Nanobody variants against the pyrin domain of human Pyrin and HIN domain-containing protein 1

The nanobody covers a mostly helical surface and an adjoining loop on the pyrin domain of human Pyrin and HIN domain-containing protein 1. Exposed hydrophobic side chains lie there among arginine, lysine and glutamate residues. All structures and outcomes here are computed, and none is measured.

Target sequence: MANNYKKIVLLKGLEVINDYHFRIVKSLLSNDLKLNPKMKEEYDKIQIADLMEEKFPGDAGLGKLIEFFKEIPTLGDLAETLKREKLK

Starting nanobody: EVQLVESGGGLVQPGGSLTLSCAASGFIIGIRLTAWYRQAPGKKRELVAGIDSDGTLLYMDSVKGRFTISRDNAKNSVYLQMNSLRAEDTAVYYCATYLIIGGRLKAVWGQGTLVTVSS

The predicted pose of the binder on its target:
């Protein structure tokens, strides 16, 4: 069921946020995903979701998004939506 | 105690310039992303510009070419140079940085500095 968490991360998380919020999210993921400056500029939402599935076991990637969205202005409601998805 | 303090806001005419400062205490600025946000009356707080630990920059499109973010590690500070200011730039400007506190990512915010662009 690793693919199920990737789909939630991508379709209900990353695809819902605008490009500016996505750039912030990539910055916050940089240490975990080992993103260099070129990767931060070039990687799209699908590529980031793929890396998150590779690096984070089980539902840990979804947990990271929830944690980050709680701390980014205007994304708190999305964080709550993802928390509900995680509990299903 | 960790703290961010913004300064440099004021009243300026359209086309004018201001330099905002964000000074950190209790931690080393630049370990993680530092960003400027702004909030106009009745609006949500929005991203303006960011500078990552490796120097990667981010600007919203409406400020590109007019605003420049920079960091001075020796002064433990981040700056926002704002040129060609417009009425729509009027807002309280906040700096934020992200730290690991109690094992979780948390944003640390300053109290804000007011920028008013008015003729």
């Amino acid at each position: 069921m690793a693919n199920n968490y990737k789909k939630i991360v991508l379709l209900k998380g990353l695809e819902v946020i605008n490009d500016y919020h996505f750039r912030i999210v990539k910055s916050l993921l940089s240490n975990d995903l080992k993103l260099n400056p070129k990767m931060k500029e070039e990687y799209d939402k699908i590529q980031i979701a793929d890396l998150m599935e590779e690096k984070f076991p089980g539902d840990a990637g979804l947990g990271k998004l929830i944690e980050f969205f709680k701390e980014i202005p205007t994304l708190g409601d999305l964080a709550e939506t993802l928390k509900r998805e995680k509990l299903k | 105690e960790v703290q961010l303090v913004e300064s440099g806001g004021g009243l300026v005419q359209p086309g004018g310039s201001l330099t905002l400062s964000c000074a950190a205490s209790g931690f080393i600025i630049g370990i993680r992303l530092t960003a400027w946000y702004r909030q106009a009356p009745g609006k949500k707080r929005e991203l303006v510009a960011g500078i990552d630990s490796d120097g990667t920059l981010l600007y919203m499109d409406s400020v590109k070419g007019r605003f420049t973010i920079s960091r001075d590690n020796a002064k433990n500070s981040v700056y926002l140079q704002m040129n060609s200011l417009r009425a729509e730039d009027t807002a309280v400007y906040y700096c934020a940085t992200y730290l690991i506190i109690g094992g979780r990512l948390k944003a640390v915010w300053g109290q804000g500095t007011l920028v008013t662009v008015s003729s």

Residues are numbered sequentially along each chain, without an antibody numbering scheme. At the start, the binding loop CDR1 meets target Ile24 and Ser27, CDR2 meets Arg23, Ser27 and Lys40, and CDR3 meets Leu28, Glu67, Phe68 and Glu71. The framework rests against target Tyr20, Ile24, Pro73 and Thr74. Each mutant is built on and compared with the baseline, the best design so far.

1. L58I, in CDR2, improves predicted binding. Binder Leu58 rests against target Arg23, and the isoleucine reaches Ile24 as well. Elsewhere, binder Tyr98 gains a hydrogen bond to the backbone of target Glu71. The added hydrophobic contact may explain the gain, perhaps together with that bond. This mutant becomes the baseline.

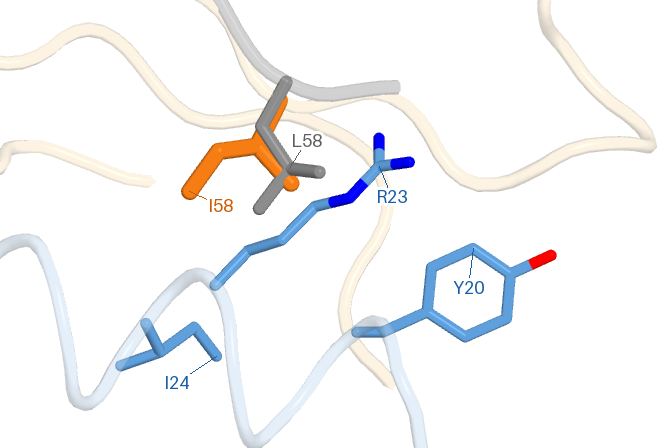
L58I, with the old side chain in gray, the new one in orange, and target Tyr20, Arg23 and Ile24 in blue. In every panel, a dashed line is a polar contact in that particular model; the text counts only contacts that most of the models share.

2. I58Q ranks far lower. Glutamine keeps the contact with target Arg23, lies against Tyr20 and hydrogen bonds to its backbone, but leaves Ile24. Binder Leu57 gains a backbone hydrogen bond to Arg23, while Tyr98 loses its bond to target Glu71. The new polar contacts appear to be a poor exchange for nonpolar packing, and Ile58 stays.

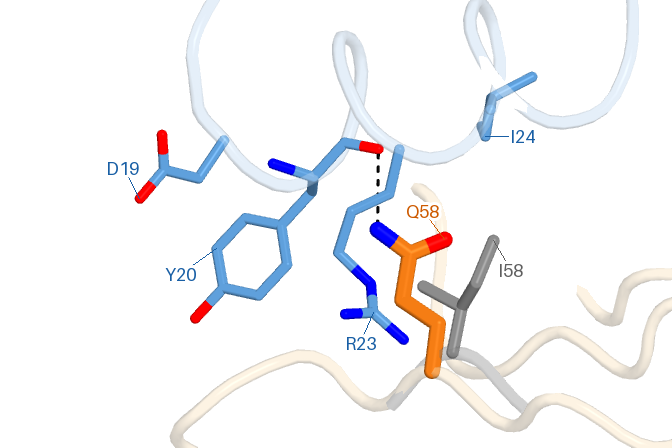
I58Q beside target Asp19, Tyr20, Arg23 and Ile24.

3. I58D is predicted to diminish binding sharply. Aspartate forms a salt bridge with target Arg23, but the contact with Ile24 and the hydrogen bond from binder Tyr98 both disappear again. Pairing the charges probably fails to repay the cost of stripping water from a carboxylate. The swap is dropped.

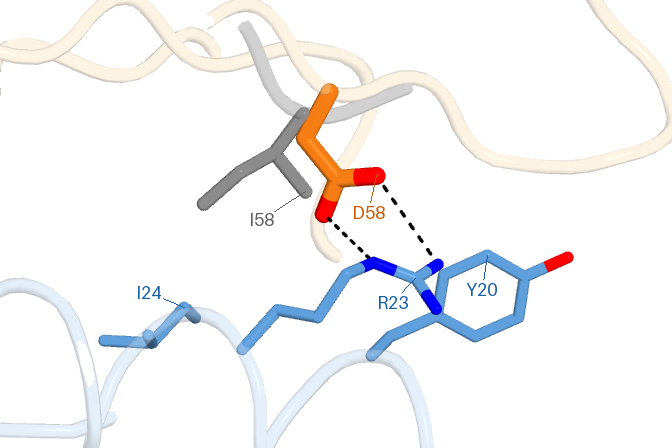
I58D with target Tyr20, Arg23 and Ile24.

4. D52L, also in CDR2, greatly reduces predicted binding. Binder Asp52 hydrogen bonds to target Ser27 and forms a salt bridge with Lys40. Leucine can do neither, which is a likely cause, although the mutant cannot be placed reliably on the target. Asp52 is retained.

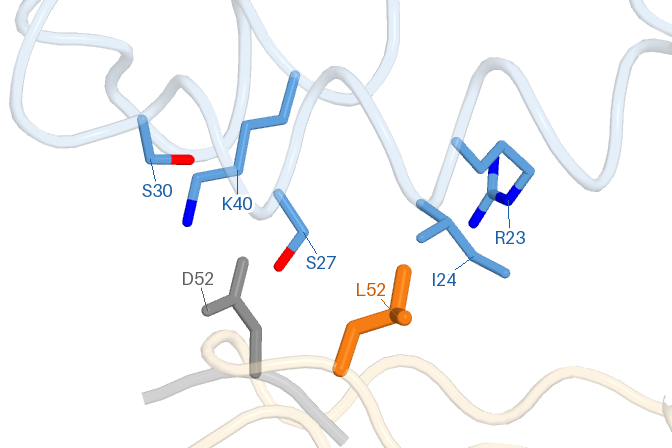
D52L near target Arg23, Ile24, Ser27, Ser30 and Lys40.

5. With L105I, in CDR3, the design ranks lower. Like binder Leu105, the isoleucine touches target Glu67 and Phe68 and makes a backbone hydrogen bond to Glu67, but it misses Leu28. Branching nearer the backbone seems to fit this hydrophobic patch less well, so the baseline keeps leucine.

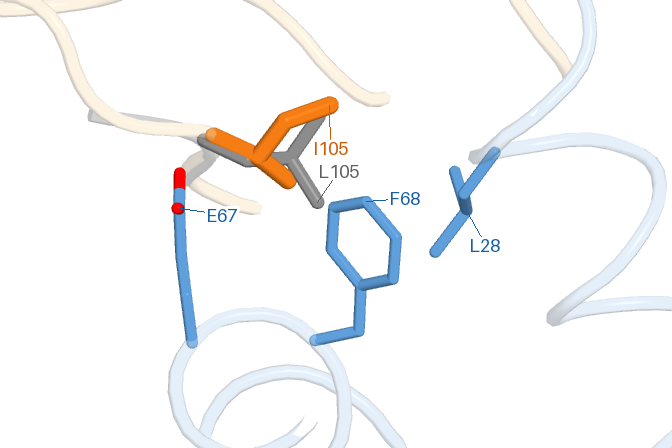
L105I among target Leu28, Glu67 and Phe68.

6. D52F is predicted to be very harmful. The model gives no trustworthy binding arrangement, so the new contacts are unknown. Phenylalanine adds bulk and, like leucine, lacks the carboxylate that engages target Ser27 and Lys40. Together the two swaps suggest that this site needs its polar pairing. The baseline stands.

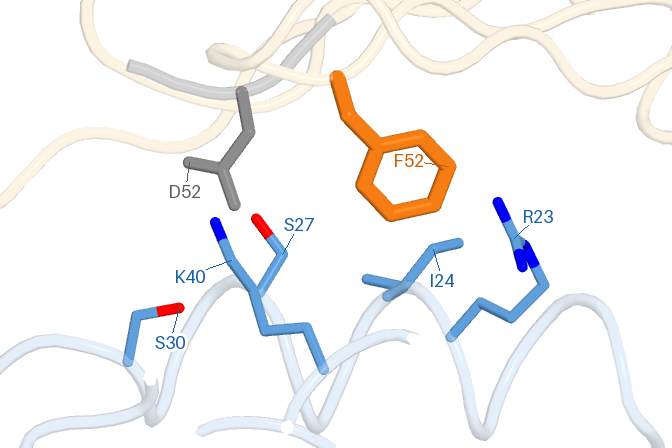
D52F with target Arg23, Ile24, Ser27, Ser30 and Lys40.

7. L33W, in CDR1, ranks much lower. Binder Leu33 sits against target Ile24 and Ser27, where a large indole ring may not fit. Crowding remains an inference, because the mutant's position on the target is uncertain. The swap is set aside.

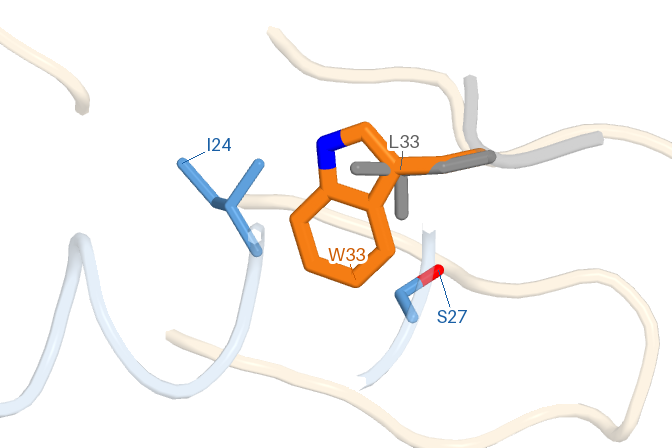
L33W next to target Ile24 and Ser27.

8. L33S strongly reduces predicted binding, and no dependable complex emerges. Small, polar serine presumably gives up the packing that leucine supplies against target Ile24 and Ser27. Read alongside the tryptophan result, this points to a medium-sized hydrophobic residue at the position. Leu33 remains.

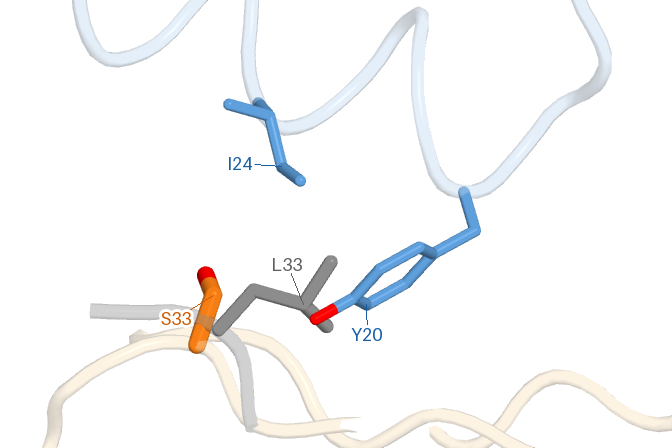
L33S, with the old binder overlaid on the new pose, beside target Tyr20 and Ile24.

9. I58E is predicted to diminish binding greatly. Glutamate forms a salt bridge with target Arg23 and touches Tyr20, but loses Ile24. Binder Asp61 and Tyr98 lose their hydrogen bonds to target Tyr20 and Glu71, respectively. Gains elsewhere, including a salt bridge from binder Arg104 to target Glu67, apparently do not compensate. Ile58 is kept, as every polar replacement has abandoned Ile24 and fared badly.

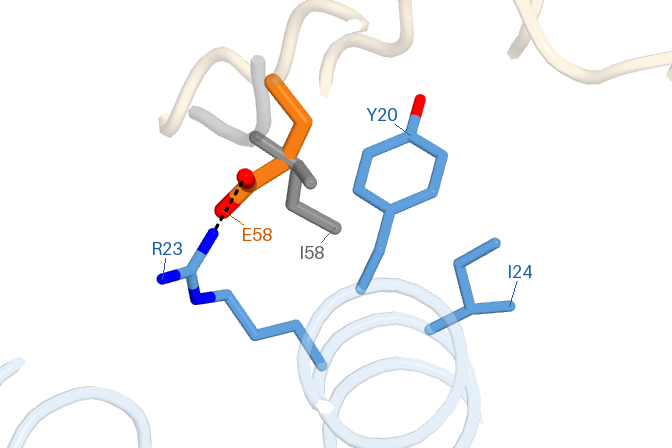
I58E alongside target Tyr20, Arg23 and Ile24.

10. T56M, in CDR2, is predicted to boost binding. In the baseline, binder Thr56 only grazes target Pro37 and Lys40, whereas the longer, flexible methionine lies against Arg23, Ser27 and Lys40. Binder Leu33 now reaches target Leu28, binder Leu47 reaches target Tyr20, and the backbone of binder Leu57 bonds to Arg23. This broader fit seems to outweigh the loss of the hydrogen bonds from binder Asp61 to Tyr20. Met56 joins Ile58 in the baseline.

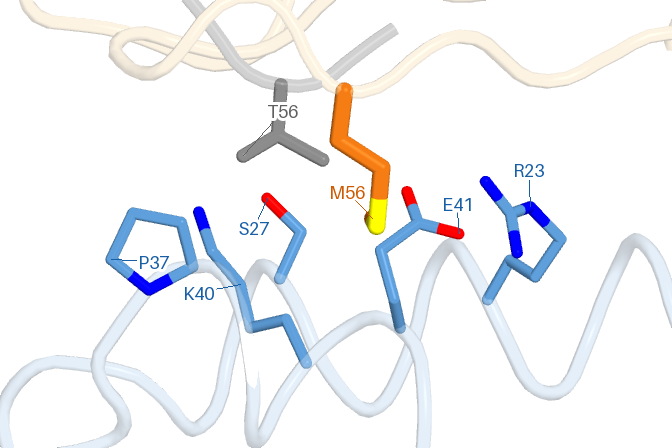
T56M among target Arg23, Ser27, Pro37, Lys40 and Glu41.

11. K106L, in CDR3, leaves predicted binding essentially unchanged. The salt bridge from binder Lys106 to target Glu71 gives way to a glancing contact, while binder Met56 picks up target Glu41. The bridge may contribute little, or the new packing may offset its loss. Lys106 stays.

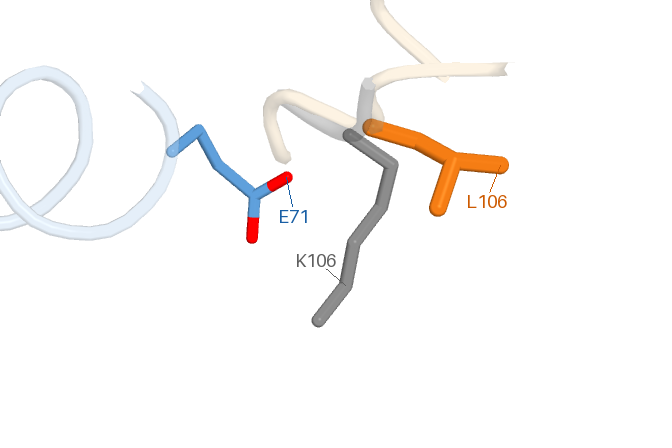
K106L opposite target Glu71.

12. R32H, in CDR1, ranks higher. Neither arginine nor histidine touches the target consistently at this position, so the contacts do not explain the gain. His32 is carried forward with Met56 and Ile58.

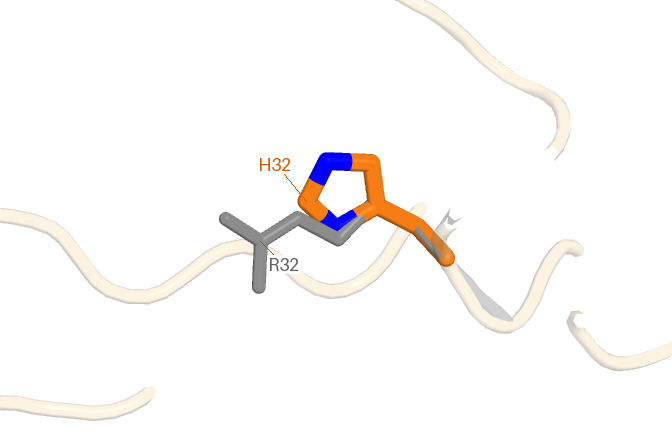
R32H, with no target residue near enough to be drawn.

13. A107K, in CDR3, is predicted to be harmful. Binder Ala107 hydrogen bonds through its backbone to target Glu71. Lysine instead forms a salt bridge with Glu71 and bonds to that residue's backbone. Although new backbone bonds appear elsewhere, binder Tyr98 loses its packing and hydrogen bond with Glu71, and binder Arg45 leaves target Pro73. The long side chain may displace more useful contacts, and Ala107 is kept.

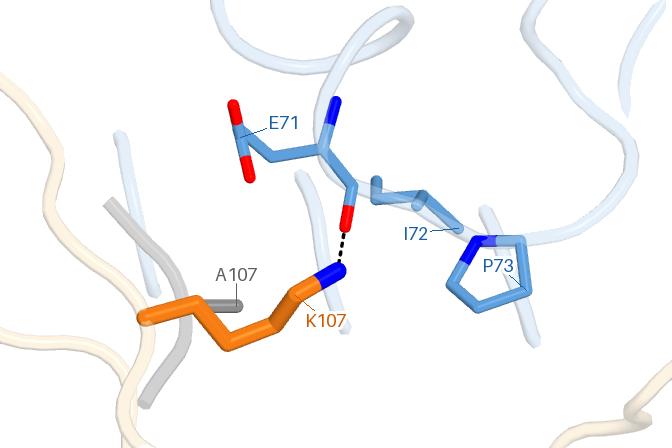
A107K near target Glu71, Ile72 and Pro73.

14. I58L, which restores the starting residue, is predicted to be harmless, ranking about level with the baseline. Both isomers now touch target Tyr20, Arg23 and Ile24, which may be why isoleucine's earlier advantage is gone. Binder Asp61 regains its bonds to Tyr20, while binder Met56 loses target Arg23 and Lys40, and binder Leu57 loses its bond to Arg23. The baseline retains Ile58.

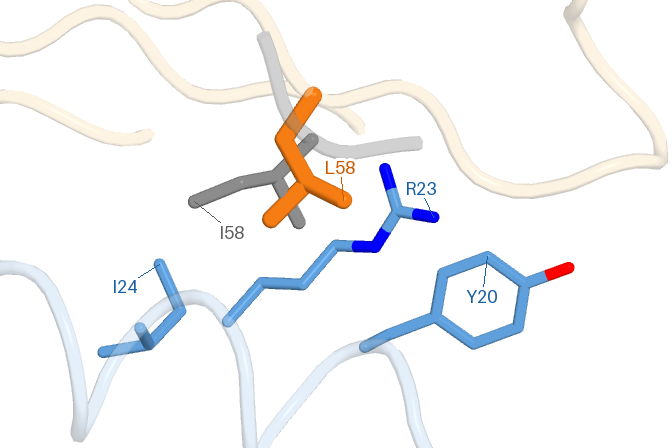
I58L against target Tyr20, Arg23 and Ile24.

15. Y98K, in CDR3, ranks far lower. Lysine preserves the hydrogen bond to the backbone of target Glu71, but lacks the ring's packing against Leu28 and Glu71. Binder Leu105 also parts from target Glu67, and binder Arg45 from target Pro73. New contacts from binder Ile100 and Arg104 do not rescue the mutant, suggesting that the ring supports the surrounding interface. Tyr98 stays.

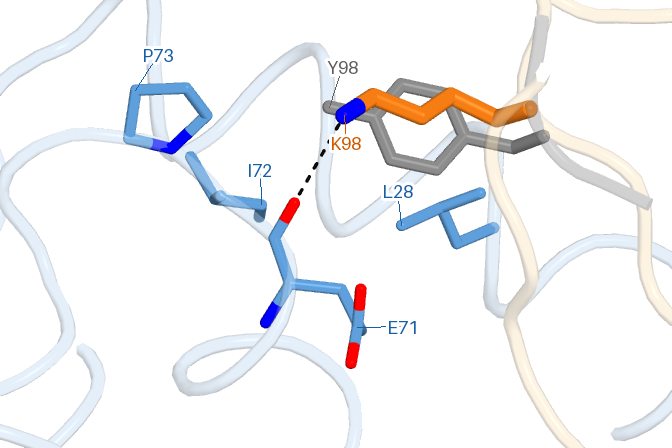
Y98K with target Leu28, Glu71, Ile72 and Pro73.

The best design overall carries R32H, T56M and L58I. It ranks far higher than the start, and its interface is predicted with confidence.

Final nanobody: EVQLVESGGGLVQPGGSLTLSCAASGFIIGIHLTAWYRQAPGKKRELVAGIDSDGMLIYMDSVKGRFTISRDNAKNSVYLQMNSLRAEDTAVYYCATYLIIGGRLKAVWGQGTLVTVSS

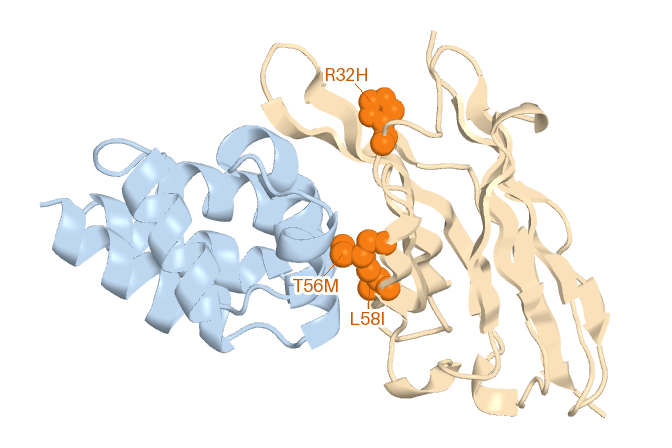
The final complex, with the target in pale blue, the binder in pale orange, and side chains that differ from the start as orange spheres.

Against this target, the predictions favor well-fitted hydrophobic cover over Tyr20, Ile24, Leu28 and Phe68. On the binder, that means leucine at 33 and 105, tyrosine at 98, and isoleucine or, depending on the surrounding sequence, leucine at 58. Methionine at 56 extends the packing toward target Lys40, where binder Asp52 and Asp54 supply negative charge. Alanine suits binder position 107, lysine and leucine do about equally well at 106, and histidine is preferred to arginine at 32 for no evident reason. The framework adds contacts through Tyr37, Lys44, Arg45, Leu47, Met60 and Trp109, though no swap tests them.

The predictions disfavor hydrophobic replacements for binder Asp52, very large or small polar residues at 33, isoleucine at 105, polar or acidic residues at 58, and lysine at 98 or 107. In these models, a new salt bridge to target Arg23 or Glu71 is not worth the loss of existing packing.